Designing a minibinder against a Sphingomonas Mor-domain protein

An asparagine on a beta strand sits at the heart of this binding site, offering hydrogen bonds from both its backbone and its side chain. It belongs to the target, a Mor transcription activator domain-containing protein from Sphingomonas. Every structure and outcome here was computed, so each verdict reflects a modelled interface rather than an experiment.

Target: MTRDTARSEQIEDVIHVIGSKNFMKLCEALGGTNVYVPKVISPNNVIRAAIGEKAAGLLSEYFSSTVLRLPKAHTRRQKVIELALSGQMTVAEAALACDYSERRVYQLLAAQKKDDNQLDLFA

Starting 66-residue minibinder: DKLLKKIIKKMEKRAYKIIKENREDSDPDDEFIINFNVVFGGDNYDLRFEYRDGKLYLIHLSVSSQ

Folding the sequences together gives this model.
Amino acid sequence: MTRDTARSEQIEDVIHVIGSKNFMKLCEALGGTNVYVPKVISPNNVIRAAIGEKAAGLLSEYFSSTVLRLPKAHTRRQKVIELALSGQMTVAEAALACDYSERRVYQLLAAQKKDDNQLDLFA
Amino acid sequence: DKLLKKIIKKMEKRAYKIIKENREDSDPDDEFIINFNVVFGGDNYDLRFEYRDGKLYLIHLSVSSQ
């Protein structure tokens, strides 16, 4: 199993347990990090700070003693890209939710595809 | 002071073990964030370690009585 496949399956499981809203909050606070989920979530834990006691408790219940590999940097730019690609809302709805114009979101999506191709072109 | 240093050292070892066990599956540039809560001698120790650039840093430490 590749790292990308295992990460995608972990992300799906986390979203199932805490919901997509809490997952987005977690990524806004801790994206681009590997976060250890302890059995006991203390009040000072960064996970609890990000998503609250109830959702942090669910993570500890289902994912204790594991490391969550959170996607890199959930800026407003990354948030709108993920919402637009989720299939859960339209580009227009994602743009409104994240304070972008619809045109700007299409520009960001186009830029995302270019960055992916750029990694392949430098041989 | 001696006790606190021993607890920190023990938890550093545990943090390195967690990192080692999970590094092969992680992006090599990604940071690790590891919170521990340890109860010892009637005191509650909260520690947060961050691993970045090949180094482990103790970012937060608090001690409270139970």

The binder's first strand paired with the target's strand at Asn34 and Tyr36. On one side, its helix and the following loop met the target's Arg3, Val67 and Arg69. On the other, its sheet reached the target's Ser42 to Val46. All substitutions below are in the binder, and each variant was compared with the reference, meaning the best design so far.

The first variant combined Ile18→Met, Ser26→Gln and Phe32→Leu, for a large predicted loss. Ile18 had rested on the target's Tyr36, Ser26 had hydrogen-bonded to its Arg3 and Asn34, and Phe32 had covered its Asn34 and Val67. No reliable pose emerged to show which change mattered.

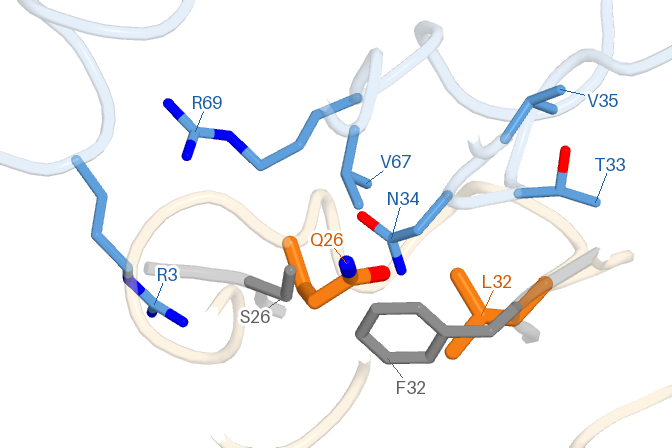
Ser26→Gln and Phe32→Leu overlaid on the reference pose near the target's Arg3, Asn34 and Val67, with old side chains gray, new ones orange and target residues blue. The close-ups each come from a single predicted structure, whose polar contacts are dashed; some don't hold up in repeat predictions, and the text doesn't count them.

With Asp30→Lys, Ile34→Trp and Asn37→Leu, computed binding fell sharply. Asp30 had only grazed the target, while Ile34 and Asn37 had lain against its Tyr36 and Ser42. Lysine near the target's Lys72 or a bulky tryptophan may have fitted badly, but the pose was too uncertain to tell.

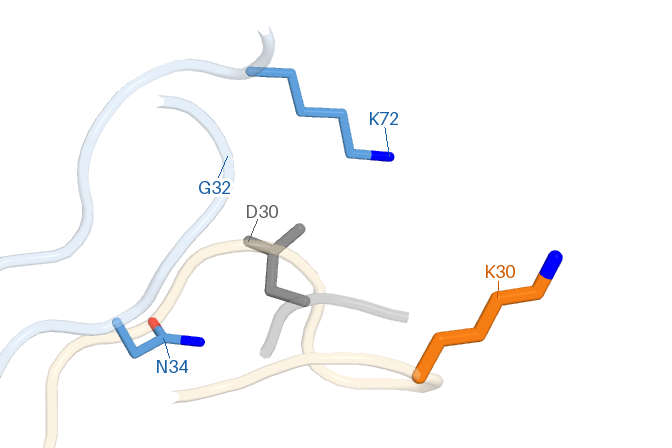
Asp30→Lys overlaid on the reference pose beside the target's Gly32, Asn34 and Lys72.

Asp30→Gln, Asn35→Tyr and Arg48→Leu made a much poorer predicted binder, again without a dependable pose. Asn35 and Arg48 had touched the target's Asn45 and Val46, and greasier side chains may be ill suited to that largely polar stretch.

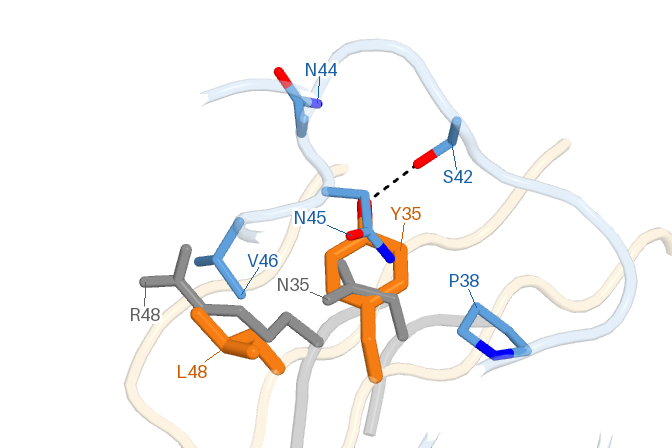
Asn35→Tyr and Arg48→Leu near the target's Asn44, Asn45 and Val46.

Asp25→Phe with Asn35→Gln produced a large predicted gain and became the reference. Glutamine, one carbon longer than asparagine, stayed against the target's Asn45 and reached the backbone of its Asn44 and Val46 with hydrogen bonds. At the end of the binder's helix, Phe25 kept the backbone bond to the target's Arg69. The binder's Ser62 lost its bond to Asn44. The extra reach is an appealing explanation, though the substitutions were not tested separately.

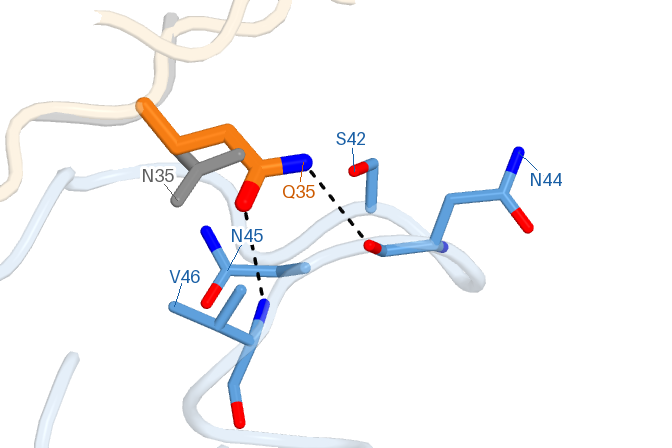
Asn35→Gln beside the target's Asn44, Asn45 and Val46.

The predicted effect of Phe32→Met and Arg48→Leu was strongly negative. Met32 still met the target's Asn34 but not its Val67, and the binder's Phe36 came away from the target's Tyr36. Leu48 stayed on the target's Val46. A flexible methionine may be a poor stand-in for a broad ring, although losing arginine's polar tip could also have mattered.

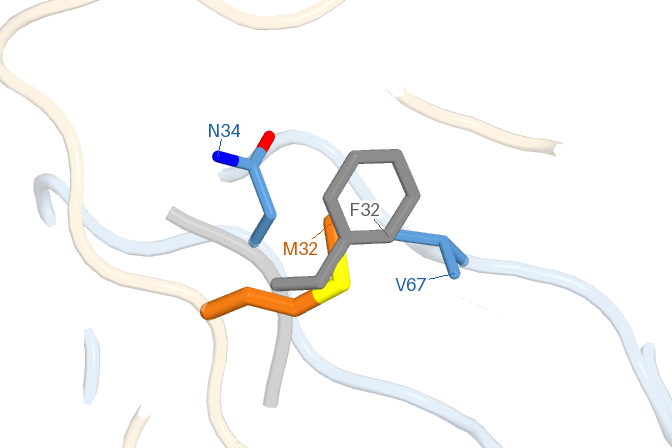
Phe32→Met next to the target's Asn34 and Val67.

Ser26→Ala and Asn37→Phe gave a better predicted binder, and both were kept. Ala26 preserved the backbone hydrogen bond to the target's Arg3. Phe37 extended the strand's contact from the target's Ser42 to its Val40, a natural hydrophobic partner for a ring. The binder's Asp27 also gained a salt bridge to the target's Arg69.

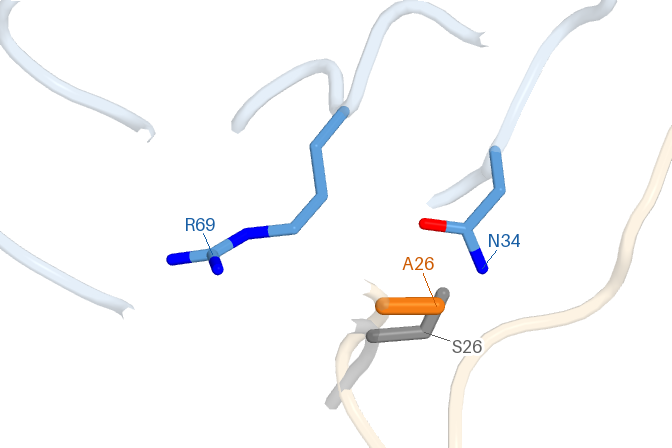
Ser26→Ala near the target's Asn34 and Arg69.

Computed binding went up with Asp27→Glu, Glu31→Pro and His60→Tyr, making this variant the reference. Asp27 had formed salt bridges with the target's Arg7 and Arg69. The longer Glu27 gave up Arg7, lay along Arg69 while keeping that bridge, and added a backbone bond to the target's Asn34. Pro31 retained the backbone bonding to Asn34 and may have stiffened the loop. On the binder's third strand, Tyr60 touched and hydrogen-bonded to the target's Asn44, where histidine had made no lasting contact. The binder's Phe25, Ala26 and Asp30 also gained packing, so the credit cannot be pinned on one substitution.

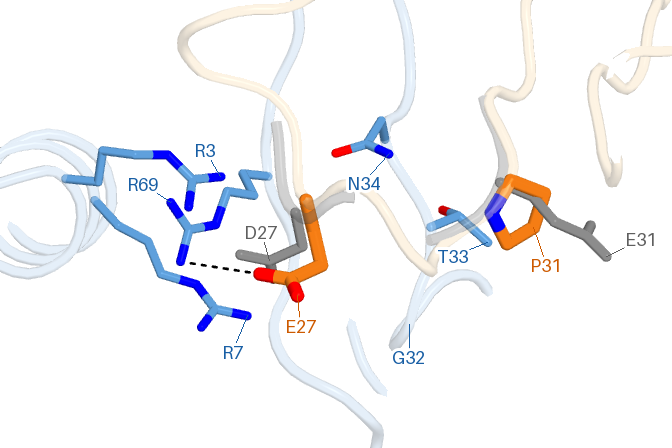
Asp27→Glu and Glu31→Pro among the target's Arg7, Asn34 and Arg69.

Glu24→Ala with Pro31→Gln was predicted to be very harmful. Both positions kept their backbone bonds, to the target's Arg3 and Asn34 respectively. However, the binder's Phe25 slipped off the target's Arg7 and Gln10, and Ala26 left Asn34. These side chains may therefore help position their neighbors.

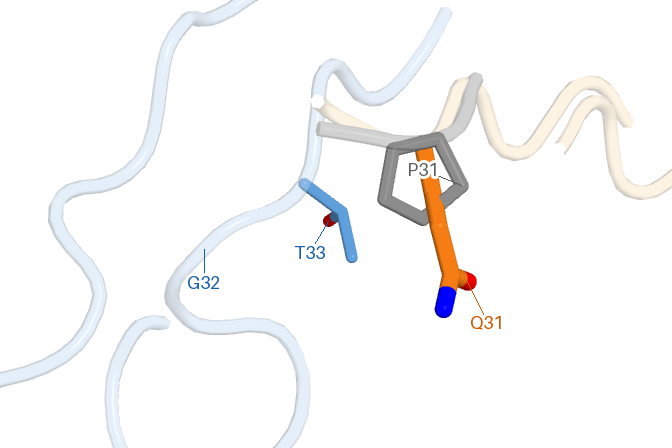
Pro31→Gln beside the target's Gly32 and Thr33.

Ala26→Asp and Pro28→Leu brought a large predicted loss and no trustworthy pose. Ala26 had fitted against the target's Asn34, while Pro28 had just brushed its Arg3. Crowding a charge into that spot or loosening the loop could each be responsible.

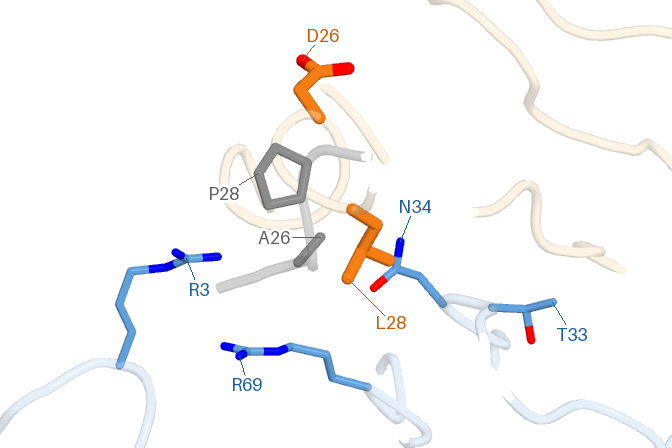
Ala26→Asp and Pro28→Leu overlaid on the reference pose near the target's Arg3, Asn34 and Arg69.

The variant with Pro28→Asp and Ile33→Asn was a far poorer predicted binder. Asp28 gained a hydrogen bond to the target's Asn34 and a salt bridge to its Arg69. But Asn33, though still paired through its backbone, lost isoleucine's packing on the target's Thr33. The binder's Phe25 also shifted from the target's Ala6 and Gln10 toward Asn34 and Val67, losing its bond to Arg69. The new polar contacts apparently could not make up for the disturbed fit.

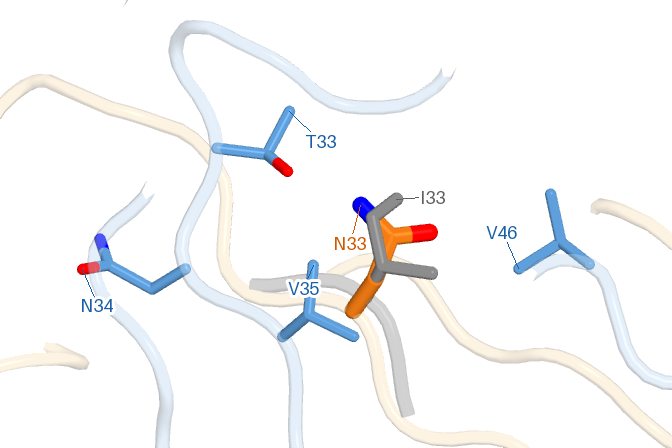
Ile33→Asn near the target's Thr33, Asn34 and Val35.

Phe25→Asp and Gln35→Asn restored the starting residues at both positions, and computed binding dropped steeply. Asp25 kept the backbone bond but lost the ring's packing on the target's Ala6, Arg7, Gln10 and Arg69. Asn35 no longer reached the backbone of the target's Asn44 and Val46, and the binder's Phe37 and Tyr60 each lost contact too. Small gains elsewhere did not compensate, supporting the value of the Phe25 and Gln35 pair.

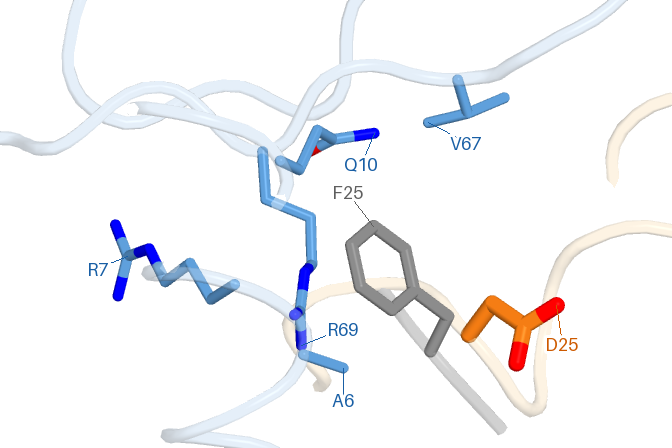
Phe25→Asp facing the target's Ala6, Arg7, Gln10 and Arg69.

For Pro31→Thr with Ile33→Ser, the predicted effect was heavily negative. Strand pairing survived, but Ser33 did not pack on the target's Thr33, Phe25 left the target's Ala6 and Arg7, and Glu24 lost its bond to the target's Arg3. As with asparagine, a polar residue at binder position 33 seemed to supply the backbone bonds without the supporting bulk, though removing the proline may have contributed.

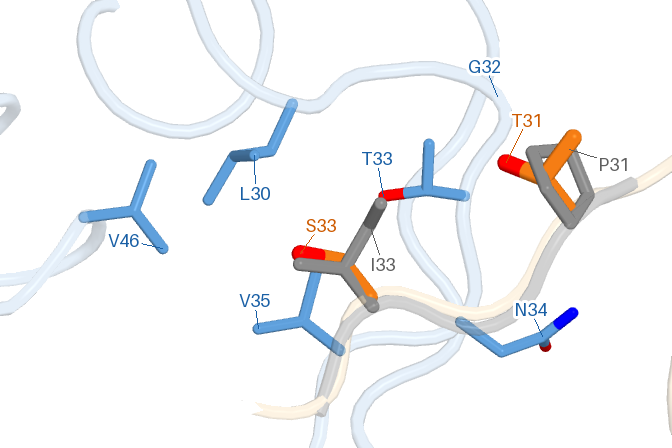
Pro31→Thr and Ile33→Ser along the target's Gly32 to Val35.

Ile18→Tyr, Asn22→Glu and Phe25→Leu, all in the binder's helix, were predicted to do severe harm. The original residues had rested on the target's Tyr36, its Val67 and the patch around its Arg7, respectively. A charge beside valine is one suspect, but no convincing pose was available to check.

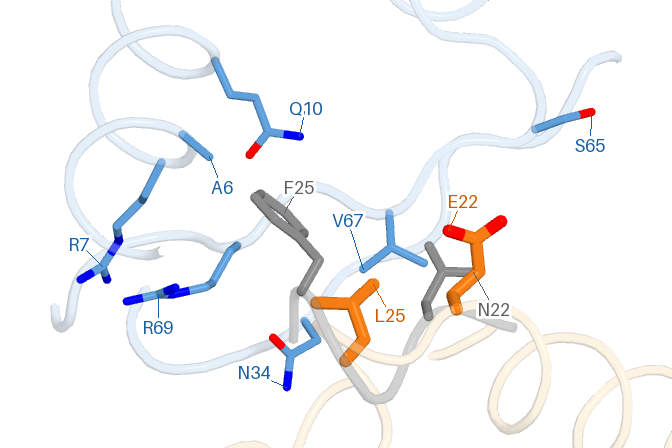
Asn22→Glu and Phe25→Leu overlaid on the reference pose near the target's Arg7, Val67 and Arg69.

Pro28→Trp with Gln35→Met sent computed binding far down and left the pose unresolved. Methionine has roughly glutamine's length but lacks the amide for bonding to the backbone of the target's Asn44 and Val46. Tryptophan, replacing a proline that had scarcely met the target, may also have upset the loop.

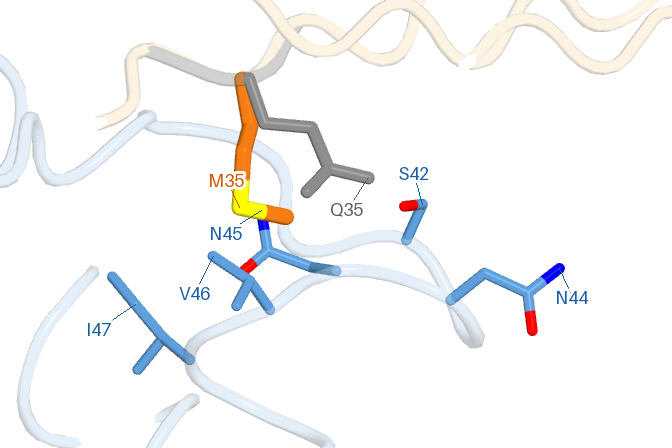
Gln35→Met overlaid on the reference pose beside the target's Asn44, Asn45 and Val46.

Phe25→Leu, Asp30→Met and Ile34→Val amounted to a predicted loss. Met30 kept aspartate's contacts with the target's Gly32, Thr33 and Asn34, and Val34 stayed on the target's Tyr36. Leu25 held the backbone bond but none of the ring's packing, which suggests that hydrophobicity alone is insufficient there. The binder's Ala26 and Phe37 also lost some packing, while Glu27 gained a salt bridge to the target's Arg7.

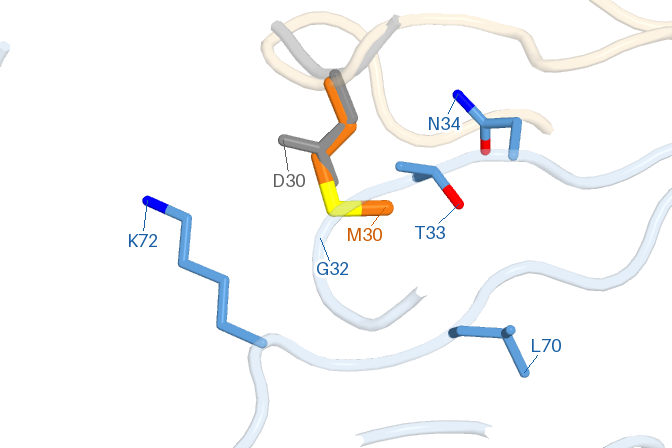
Asp30→Met near the target's Gly32, Thr33 and Lys72.

Asp30→Glu and Tyr60→Phe were predicted to be harmless, and the reference stayed in place. Glu30 lost touch with the target's Thr33 but kept Gly32 and the backbone bond to Asn34. Phe60 still lay on the target's Asn44 without the hydrogen bond, so tyrosine's hydroxyl appears dispensable.

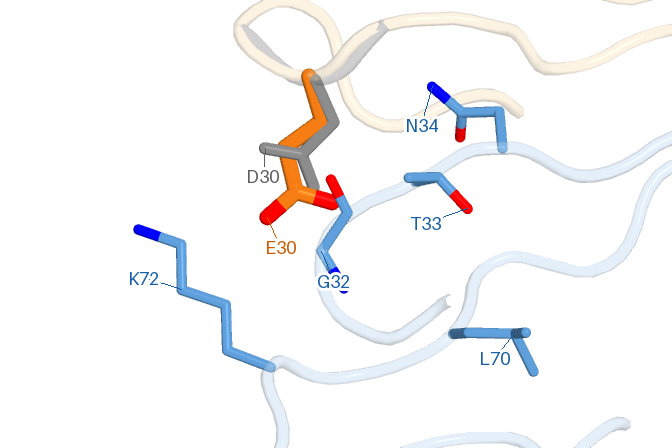
Asp30→Glu near the target's Gly32, Thr33 and Asn34.

Arg14→Glu with Ile34→Leu left computed binding about level and was not adopted. Arg14, in the binder's helix, had only skimmed the target's Tyr36, and glutamate made no persistent contact. Leu34 packed on that tyrosine as isoleucine had, consistent with a swap between hydrophobic side chains of equal size.

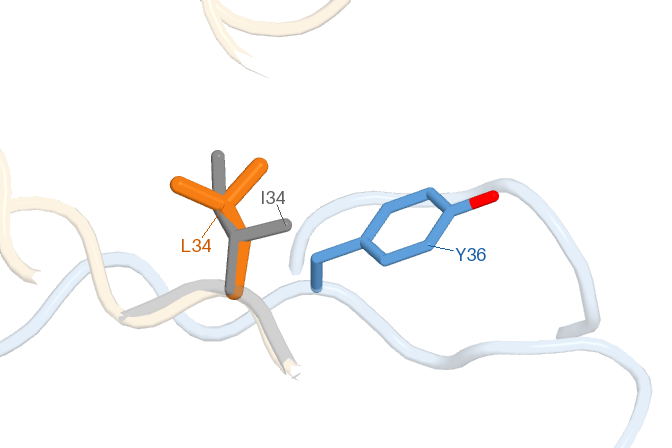
Ile34→Leu against the target's Tyr36.

Phe32→Met and Ile34→Val made a much poorer predicted binder. Met32 touched the target's Asn34 and Val67, and Val34 its Tyr36, just as their predecessors had. Yet the pose shifted, and the binder's Phe25 lost the target's Ala6 and Arg7. The slimmer side chains may have changed how the binder sat.

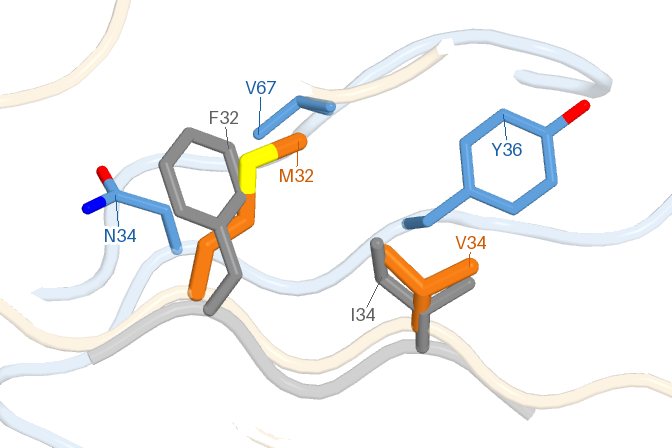
Phe32→Met and Ile34→Val beside the target's Asn34, Tyr36 and Val67.

The best design overall carried Asp25→Phe, Ser26→Ala, Asp27→Glu, Glu31→Pro, Asn35→Gln, Asn37→Phe and His60→Tyr. It was a far better predicted binder than the start, with a confidently modelled interface.

Final design: DKLLKKIIKKMEKRAYKIIKENREFAEPDDPFIIQFFVVFGGDNYDLRFEYRDGKLYLIYLSVSSQ

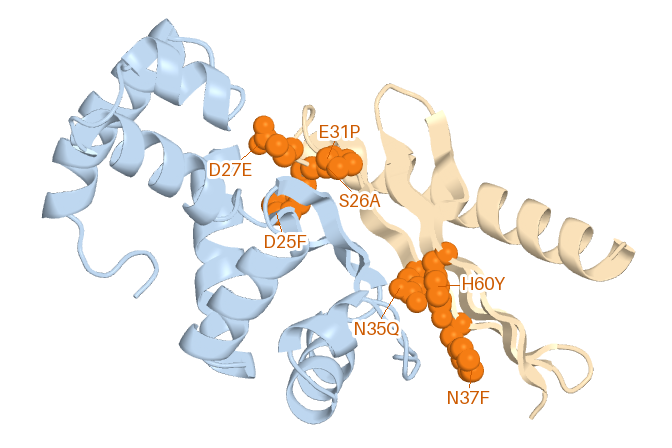
The final complex, with the target pale blue, the binder pale orange and side chains that differ from the start as orange spheres.

The predictions favor a binder that pairs its strand with the target's Asn34 and Tyr36 and backs that pairing with well-fitted side chains: phenylalanine at binder position 32, isoleucine at 33, and isoleucine or leucine at 34. At one end, they favor an aromatic ring at 25 against the target's Ala6, Arg7, Gln10 and Arg69, a small residue at 26, glutamate at 27 for Arg69, and prolines at 28 and 31. At the other, they favor glutamine at 35 to reach the backbone of the target's Asn44 and Val46, phenylalanine at 37 by its Val40, arginine at 48 by its Val46, and tyrosine or phenylalanine at 60 on its Asn44.

Since substitutions always came in groups, these preferences are inferences. The predictions argue against shrinking the rings at binder positions 25 and 32, making 33 polar, removing the amide at 35 or replacing the loop prolines. They also warn that intact backbone bonds or a new salt bridge may not rescue a design whose surrounding packing has slipped.